# Editing a helical minibinder against an allene oxide cyclase barrel-like protein

A tyrosine sat on a strand of the target, the allene oxide cyclase barrel-like domain-containing protein of Streptomyces cellostaticus, offering both a ring to lean on and a hydroxyl for hydrogen bonding. A 91-residue minibinder lay across it and the neighboring strands and loops. All structures and binding outcomes here were computed, and none was measured experimentally.

Target sequence: MAGNTASAHAADHHGRHVHINANFAATVVVDPDSLTCGGFDVTAQGTATGSPIGAKGTWQDQETACTLPLPGHYDINGTAIIGARDGDQISLGYHLTAPLTDGTTVYPSGTFWIKGGTGEYAHASGGGTMNAVVNLLDTAHVSATLDGSIS

Starting binder sequence: MKKIKFSEEEKEELYDVRFDFANHLIRIFVNVIENSDDKETLELAKKRLKKDIENAKEKIKSVPEDVKEELEKIKKKFEKLEKAVEEKLKN

Predicted structure:
Amino acid sequence: MAGNTASAHAADHHGRHVHINANFAATVVVDPDSLTCGGFDVTAQGTATGSPIGAKGTWQDQETACTLPLPGHYDINGTAIIGARDGDQISLGYHLTAPLTDGTTVYPSGTFWIKGGTGEYAHASGGGTMNAVVNLLDTAHVSATLDGSIS
Amino acid sequence: MKKIKFSEEEKEELYDVRFDFANHLIRIFVNVIENSDDKETLELAKKRLKKDIENAKEKIKSVPEDVKEELEKIKKKFEKLEKAVEEKLKN
């Protein structure tokens, strides 16, 4: 009997919970490229903390932020690298949307998916939901929360 | 009935989407300048406008000539808005 360690094998099949809060500063550049949405190219860097990465993690991203019609909405596509406390990295993509309003604060929401990473995350997969708060007047203080799973 | 298909280049010309977000942002700045007396909000708008102006200056150096004129117009709109914010902050 190879042991009744079925509970250990079941735990190995469960992904770990992702609950990460990120805070970062963005640099935005108007992008008139004809094959994109006439939006902004964005790069950002800052901090991230939570599970599974621990405290004092890092956040870096690159994205295209657009407005699209019918109905009018913000459309955000990007990639990010989250550095864990131990130096291992999670690589992910994301797609967020928000209603187009006259307000200065935008609340993009959508999904992220894990593309892999380094170290313990080299073969990682998973994903979940992502929510952000963006003050269009103050791009130095952006926040995002990721909730989901990684295995 | 004939089928009509537009090339991506024709769609870009017809939709003129290249500046949609910038024009939306300009409308937001107009609303802030007209309707806010909050100094912190106006200072944030000024900082964002200065970044937009500098980033447009750099982008103009790398865009095709036919785009350059239109991007110059956008930069000048940001400059007009930045000066309006400065004037409002003085009052």
């Amino acid at each position: 009997m190879a042991g009744n360690t079925a509970s250990a094998h079941a735990a190995d099949h469960h992904g770990r919970h992702v609950h990460i809060n990120a805070n970062f500063a963005a640099t935005v550049v108007v992008d008139p490229d004809s094959l994109t949405c006439g939006g902004f190219d964005v790069t950002a860097q800052g901090t991230a903390t939570g599970s599974p990465i621990g405290a004092k993690g890092t956040w870096q991203d690159q994205e295209t932020a657009c407005t699209l019609p019918l109905p009018g909405h913000y459309d955000i596509n990007g990639t990010a690298i989250i550095g864990a406390r131990d130096g291992d990295q999670i690589s992910l993509g994301y797609h967020l949307t928000a209603p187009l309003t006259d307000g200065t604060t935008v609340y993009p929401s959508g999904t992220f998916w894990i593309k892999g990473g380094t170290g313990e995350y080299a073969h990682a997969s998973g994903g979940g939901t992502m929510n952000a708060v963006v003050n269009l007047l103050d791009t130095a203080h952006v926040s995002a929360t990721l909730d989901g799973s990684i295995s | 009935m004939k089928k009509i298909k537009f090339s991506e280049e024709e769609k870009e010309e017809l939709y003129d989407v290249r500046f949609d977000f910038a024009n939306h942002l300009i409308r937001i700045f107009v609303n802030v300048i007209e309707n806010s007396d909050d100094k912190e909000t106006l200072e944030l708008a000024k900082k964002r406008l200065k970044k937009d102006i500098e980033n447009a200056k750099e982008k103009i150096k790398s865009v095709p000539e036919d785009v350059k004129e239109e991007l110059e117009k956008i930069k000048k709109k940001f400059e007009k808005l930045e000066k309006a914010v400065e004037e409002k902050l003085k009052n």

Each trial made one edit to the incumbent, the best binder so far.

## Trial 1: Asn55Thr

As a variant of the starting design, Asn55Thr was a weaker predicted binder. On binder helix 3, Asn55 had hydrogen-bonded to the backbone of target Val28 and rested against Val29. Threonine only grazed target Val28 and Val30, suggesting a poorer fit along this strand, and was not kept.

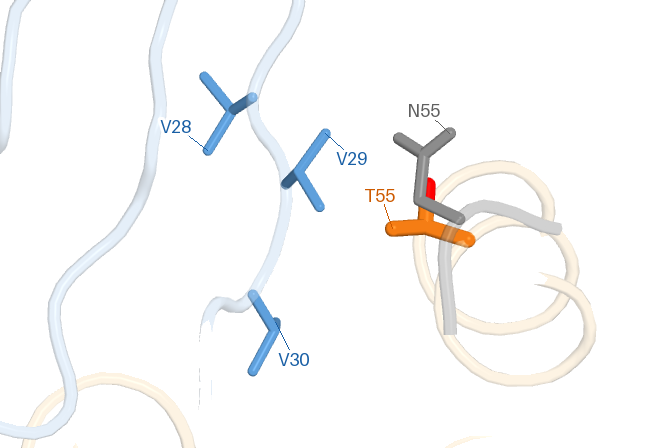
Asn55Thr, with the old side chain in gray, the new one in orange, and target Val28, Val29 and Val30 in blue. Only one of the repeated predictions is pictured each time, with dashes for its possible hydrogen bonds; the text counts only contacts that most of the models share.

## Trial 2: Leu44Arg

Carrying Leu44Arg, the binder was predicted to be about as strong as the incumbent. Leucine on helix 3 had touched target Leu137 and Asp138. Arginine retained only the Leu137 contact and formed no salt bridge with the aspartate, so a nearby opposite charge did not guarantee a pairing. Leucine stayed.

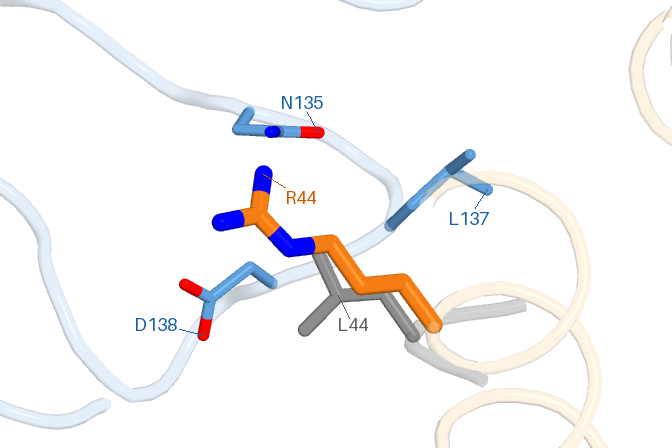
Leu44Arg beside target Asn135, Leu137 and Asp138.

## Trial 3: Ile28Lys

The binder was modified through Ile28Lys, and its predicted affinity fell sharply. Isoleucine on helix 2 had only brushed target Tyr74, Leu136 and the loop from Thr101 to Thr104, yet the lysine variant could not be reliably placed on the target. A long, charged side chain may have been hard to accommodate there. The edit was dropped.

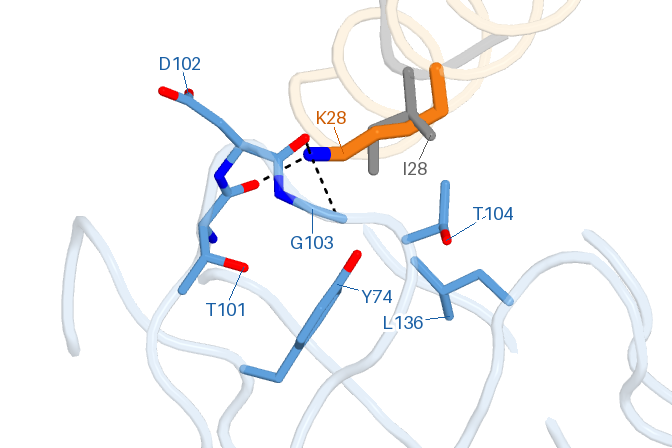
Ile28Lys among target Tyr74, Thr101 to Thr104, and Leu136.

## Trial 4: His24Phe

With His24Phe, predicted binding went down steeply. Histidine on helix 2 had lain against target Tyr74 and Leu100 while hydrogen-bonding to Tyr74 and the Thr101 backbone. Phenylalanine's ring lacks the nitrogens for those bonds, which may explain why no dependable complex emerged. Histidine was retained.

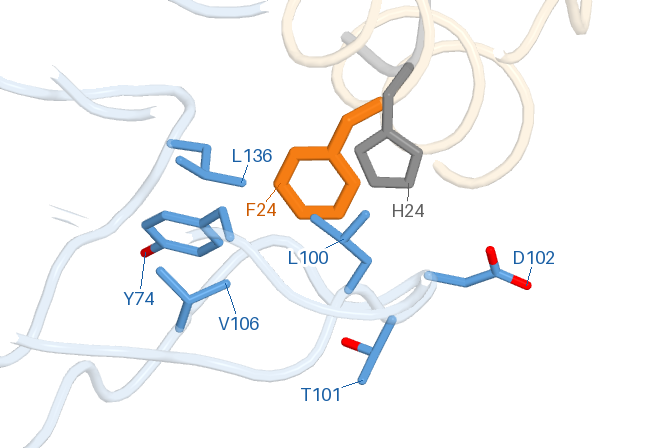
His24Phe near target Tyr74, Leu100 and Thr101.

## Trial 5: Lys59His

The Lys59His variant was a weaker modelled binder than the incumbent. Lysine on helix 3 had formed a salt bridge with target Asp31 and touched Pro32. Histidine instead met target Val29 and Val30, bonding to the latter's backbone, while binder Phe21 lost its backbone hydrogen bond to target Gly38. The new contacts apparently did not repay the losses, and lysine stayed.

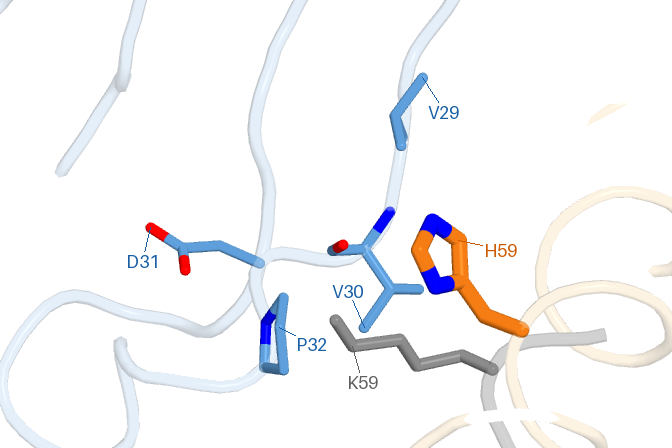
Lys59His alongside target Val29, Val30, Asp31 and Pro32.

## Trial 6: Lys59Phe

Carrying Lys59Phe, the design was expected to bind more weakly than the incumbent. The ring gave up the salt bridge and spread over target Val30, Pro32 and Gly38 to Phe40. The binder shifted, gaining contacts elsewhere, but its Phe21 lost hold of that same Gly38 to Phe40 stretch. Both replacements thus removed a charge pair and disturbed Phe21, either of which could have mattered. The incumbent stood.

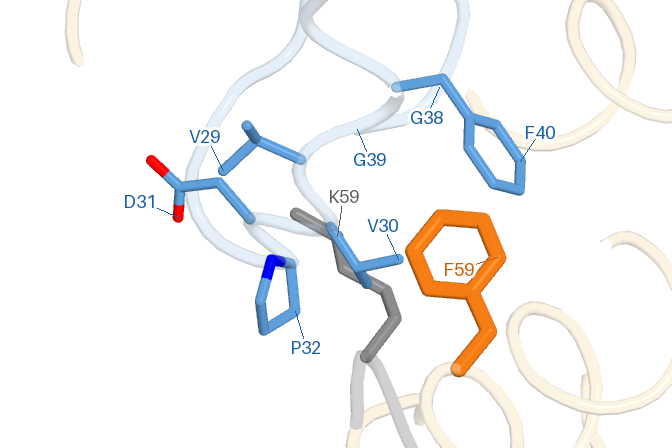
Lys59Phe with target Val29 to Pro32 and Gly38 to Phe40.

## Trial 7: Arg48Leu

When the binder was modified through Arg48Leu, its computed affinity fell a long way. Arginine on helix 3 had hydrogen-bonded to the backbone of target Leu136 and lain against Leu137 and Thr139. Leucine yielded no trustworthy binding arrangement, perhaps because this target loop needed a hydrogen-bonding partner. The edit was discarded.

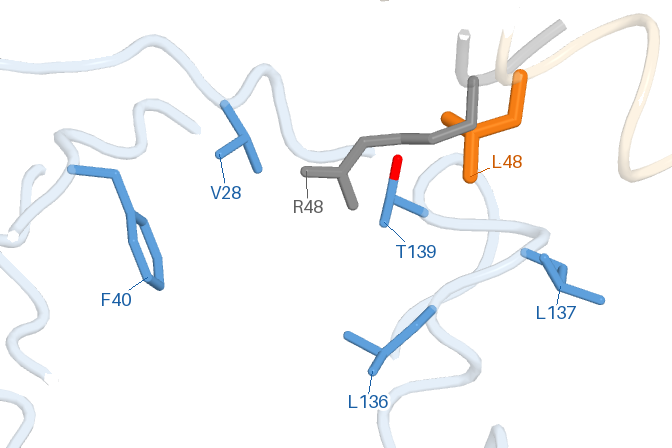
Arg48Leu facing target Leu136, Leu137 and Thr139.

## Trial 8: Phe19Tyr

With Phe19Tyr, predicted binding went up greatly. In the loop before binder helix 2, phenylalanine had rested on target Pro32. Tyrosine kept that contact and also reached target Gly38, while binder Leu71 gained contact with the proline. The hydroxyl made no identified hydrogen bond, so closer seating was a plausible explanation. This design became the incumbent.

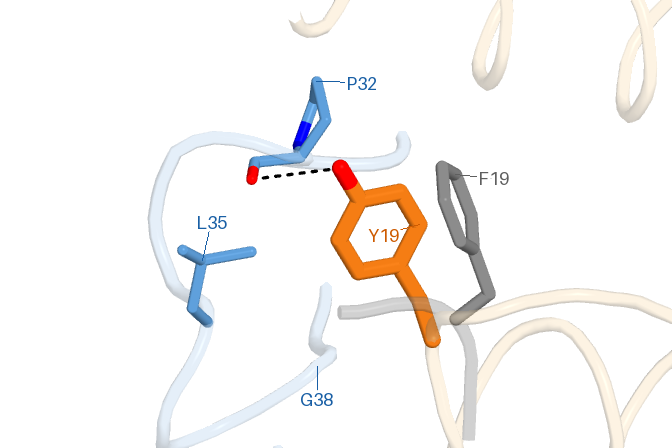
Phe19Tyr beside target Pro32, Leu35 and Gly38.

## Trial 9: Ile28Val

As a variant of the new incumbent, Ile28Val was a weaker predicted binder. Isoleucine had lightly touched target Asp102 to Thr104 and Leu136, whereas valine, one carbon smaller, settled against Leu136 alone. Together with the lysine result, this suggested that both size and nonpolar character mattered here. Isoleucine stayed.

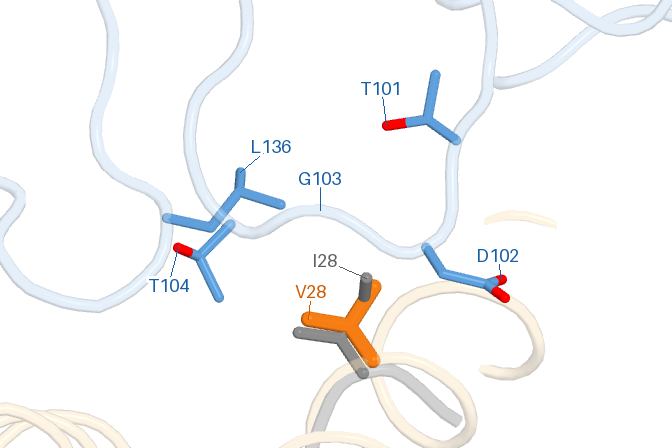
Ile28Val near target Thr101 to Thr104 and Leu136.

## Trial 10: Arg48Gln

Carrying Arg48Gln, the binder was predicted to be stronger than the incumbent. Glutamine still lay against target Leu137 and Thr139, but exchanged arginine's bond to the Leu136 backbone for hydrogen bonds to the Asp138 and Thr139 backbones and the Thr139 side chain. An amide can both donate and accept such bonds. Read alongside leucine, this implied that the loop favored hydrogen bonding without requiring a positive charge. The edit was carried forward.

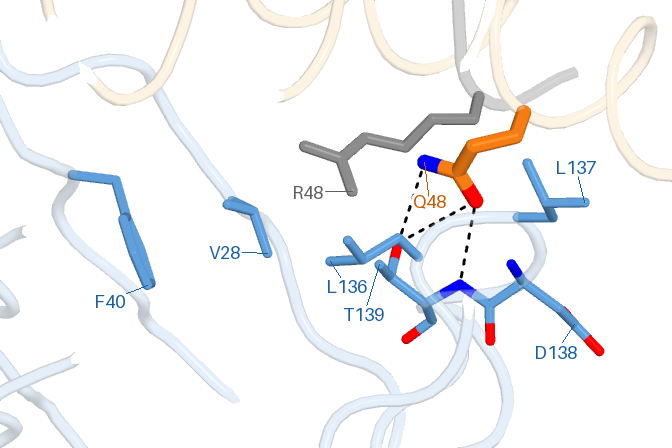
Arg48Gln against the target loop from Leu136 to Thr139.

## Trial 11: Ala22Arg

The binder was modified through Ala22Arg, and its modelled affinity fell sharply. Alanine on helix 2 had just reached target Val30, and arginine merely skimmed Val30, Asp31, Gly39 and Phe40. Binder Tyr19 lost contact with target Val30, although other contacts appeared. Crowding or partial burial of the charge was possible, but the contacts did not explain so large a loss. Alanine was retained.

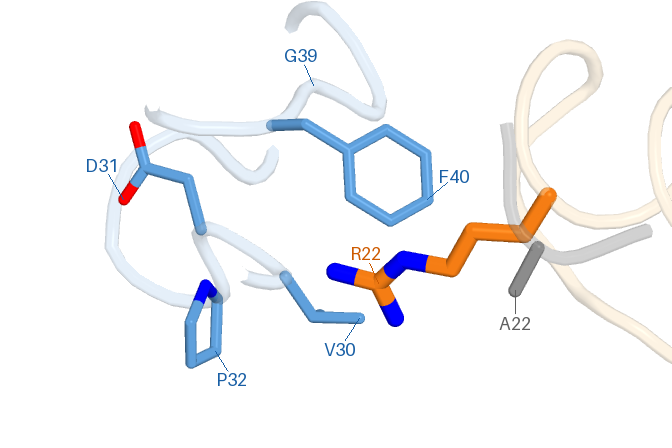
Ala22Arg among target Val30, Asp31, Gly39 and Phe40.

## Trial 12: Phe21Gln

With Phe21Gln, computed binding went down. The ring on helix 2 had nestled among target Val28, Phe40, Thr67 and Tyr74. Glutamine kept all but Val28 and added hydrogen bonds to the target backbone at Gly38, Ala65 and Cys66. Polar groups must shed water to form such bonds, so burying an aromatic ring was probably worth more. Phenylalanine stayed.

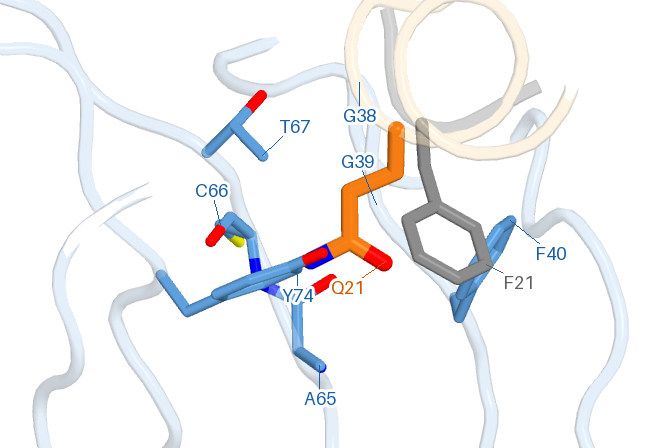
Phe21Gln surrounded by target Gly38, Phe40, Ala65 to Thr67, and Tyr74.

## Trial 13: Ala56Thr

The Ala56Thr variant was a stronger predicted binder than the incumbent. Alanine on helix 3 had made no consistent target contact, and threonine only grazed target Val29. Elsewhere, binder Leu25 regained contact with target Phe40, and binder Asn55 bonded again to the target Val28 backbone. The benefit may have been indirect, though both contacts had also appeared with Ala22Arg and could not alone explain it. The edit was kept.

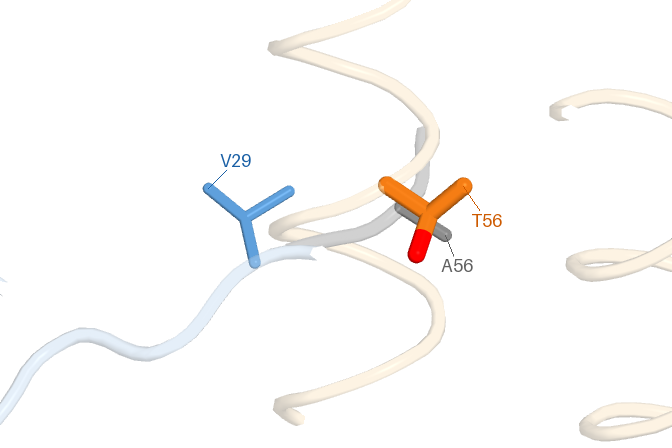
Ala56Thr beside target Val29.

## Trial 14: Leu44Phe

Carrying Leu44Phe, the design was expected to bind far more weakly than the incumbent. Both side chains touched target Asp138, but binder Phe21 traded target Ala65 and Cys66 for Val28, and binder Leu25 lost target Phe40. The rigid ring may have been harder to accommodate than the flexible arginine tried earlier, though the size of the loss remained unexplained. Leucine stayed.

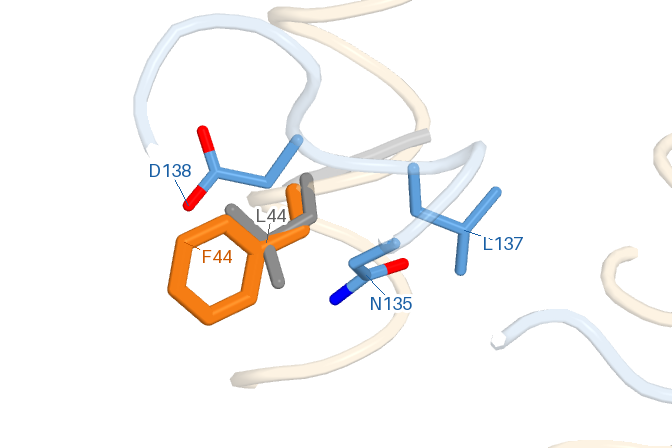
Leu44Phe near target Asn135, Leu137 and Asp138.

## Trial 15: Asn55Val

When the binder was modified through Asn55Val, its predicted affinity held about steady. Valine lost the hydrogen bond to target Val28, kept the Val29 contact and added Thr27. Nonpolar packing may have replaced the bond in a way that threonine's light contacts had not, although threonine was tried in an earlier design. The incumbent was unchanged.

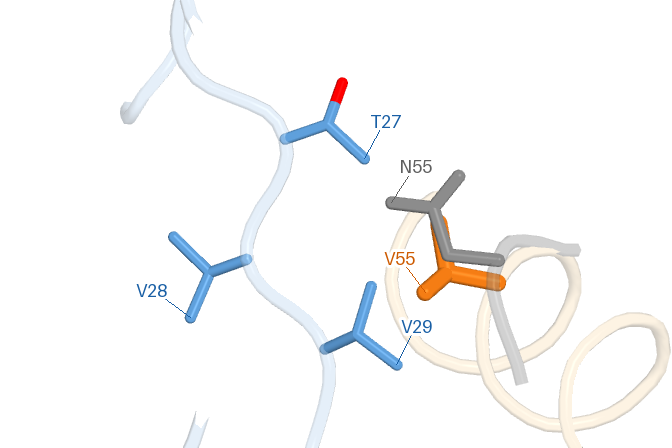
Asn55Val along target Thr27, Val28 and Val29.

## The resulting design

The best design overall carried Phe19Tyr/Arg48Gln/Ala56Thr. It was predicted to bind far better than the starting design, with a confidently modelled interface.

Final binder sequence: MKKIKFSEEEKEELYDVRYDFANHLIRIFVNVIENSDDKETLELAKKQLKKDIENTKEKIKSVPEDVKEELEKIKKKFEKLEKAVEEKLKN

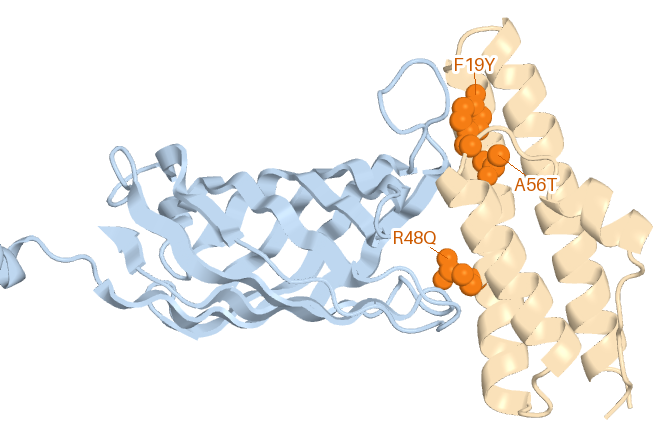
The whole final complex, with the target in pale blue, the binder in pale orange and the Phe19Tyr/Arg48Gln/Ala56Thr side chains as orange spheres.

## What this target wanted from a binder

The predictions favored aromatic packing supported by well-placed hydrogen bonds. Binder Tyr19 covered target Pro32 and Gly38, binder Phe21 lay against target Phe40 and Tyr74, and binder His24 supplied a polar ring for target Tyr74 and the Thr101 backbone. On binder helix 3, they favored glutamine at 48 for the target loop around Thr139, threonine at 56, and lysine at 59, whose salt bridge had by the end moved from target Asp31 to Asp41. Binder position 55 accepted asparagine or valine, and 44 accepted leucine or arginine.

The predictions argued against purely nonpolar replacements at binder positions 24 and 48, rings at 44 and 59, glutamine at 21 and threonine at 55. They also favored keeping Ala22 small and Ile28 fully sized and nonpolar: although these binder residues hardly touched the target, long, positively charged replacements were among the costliest edits.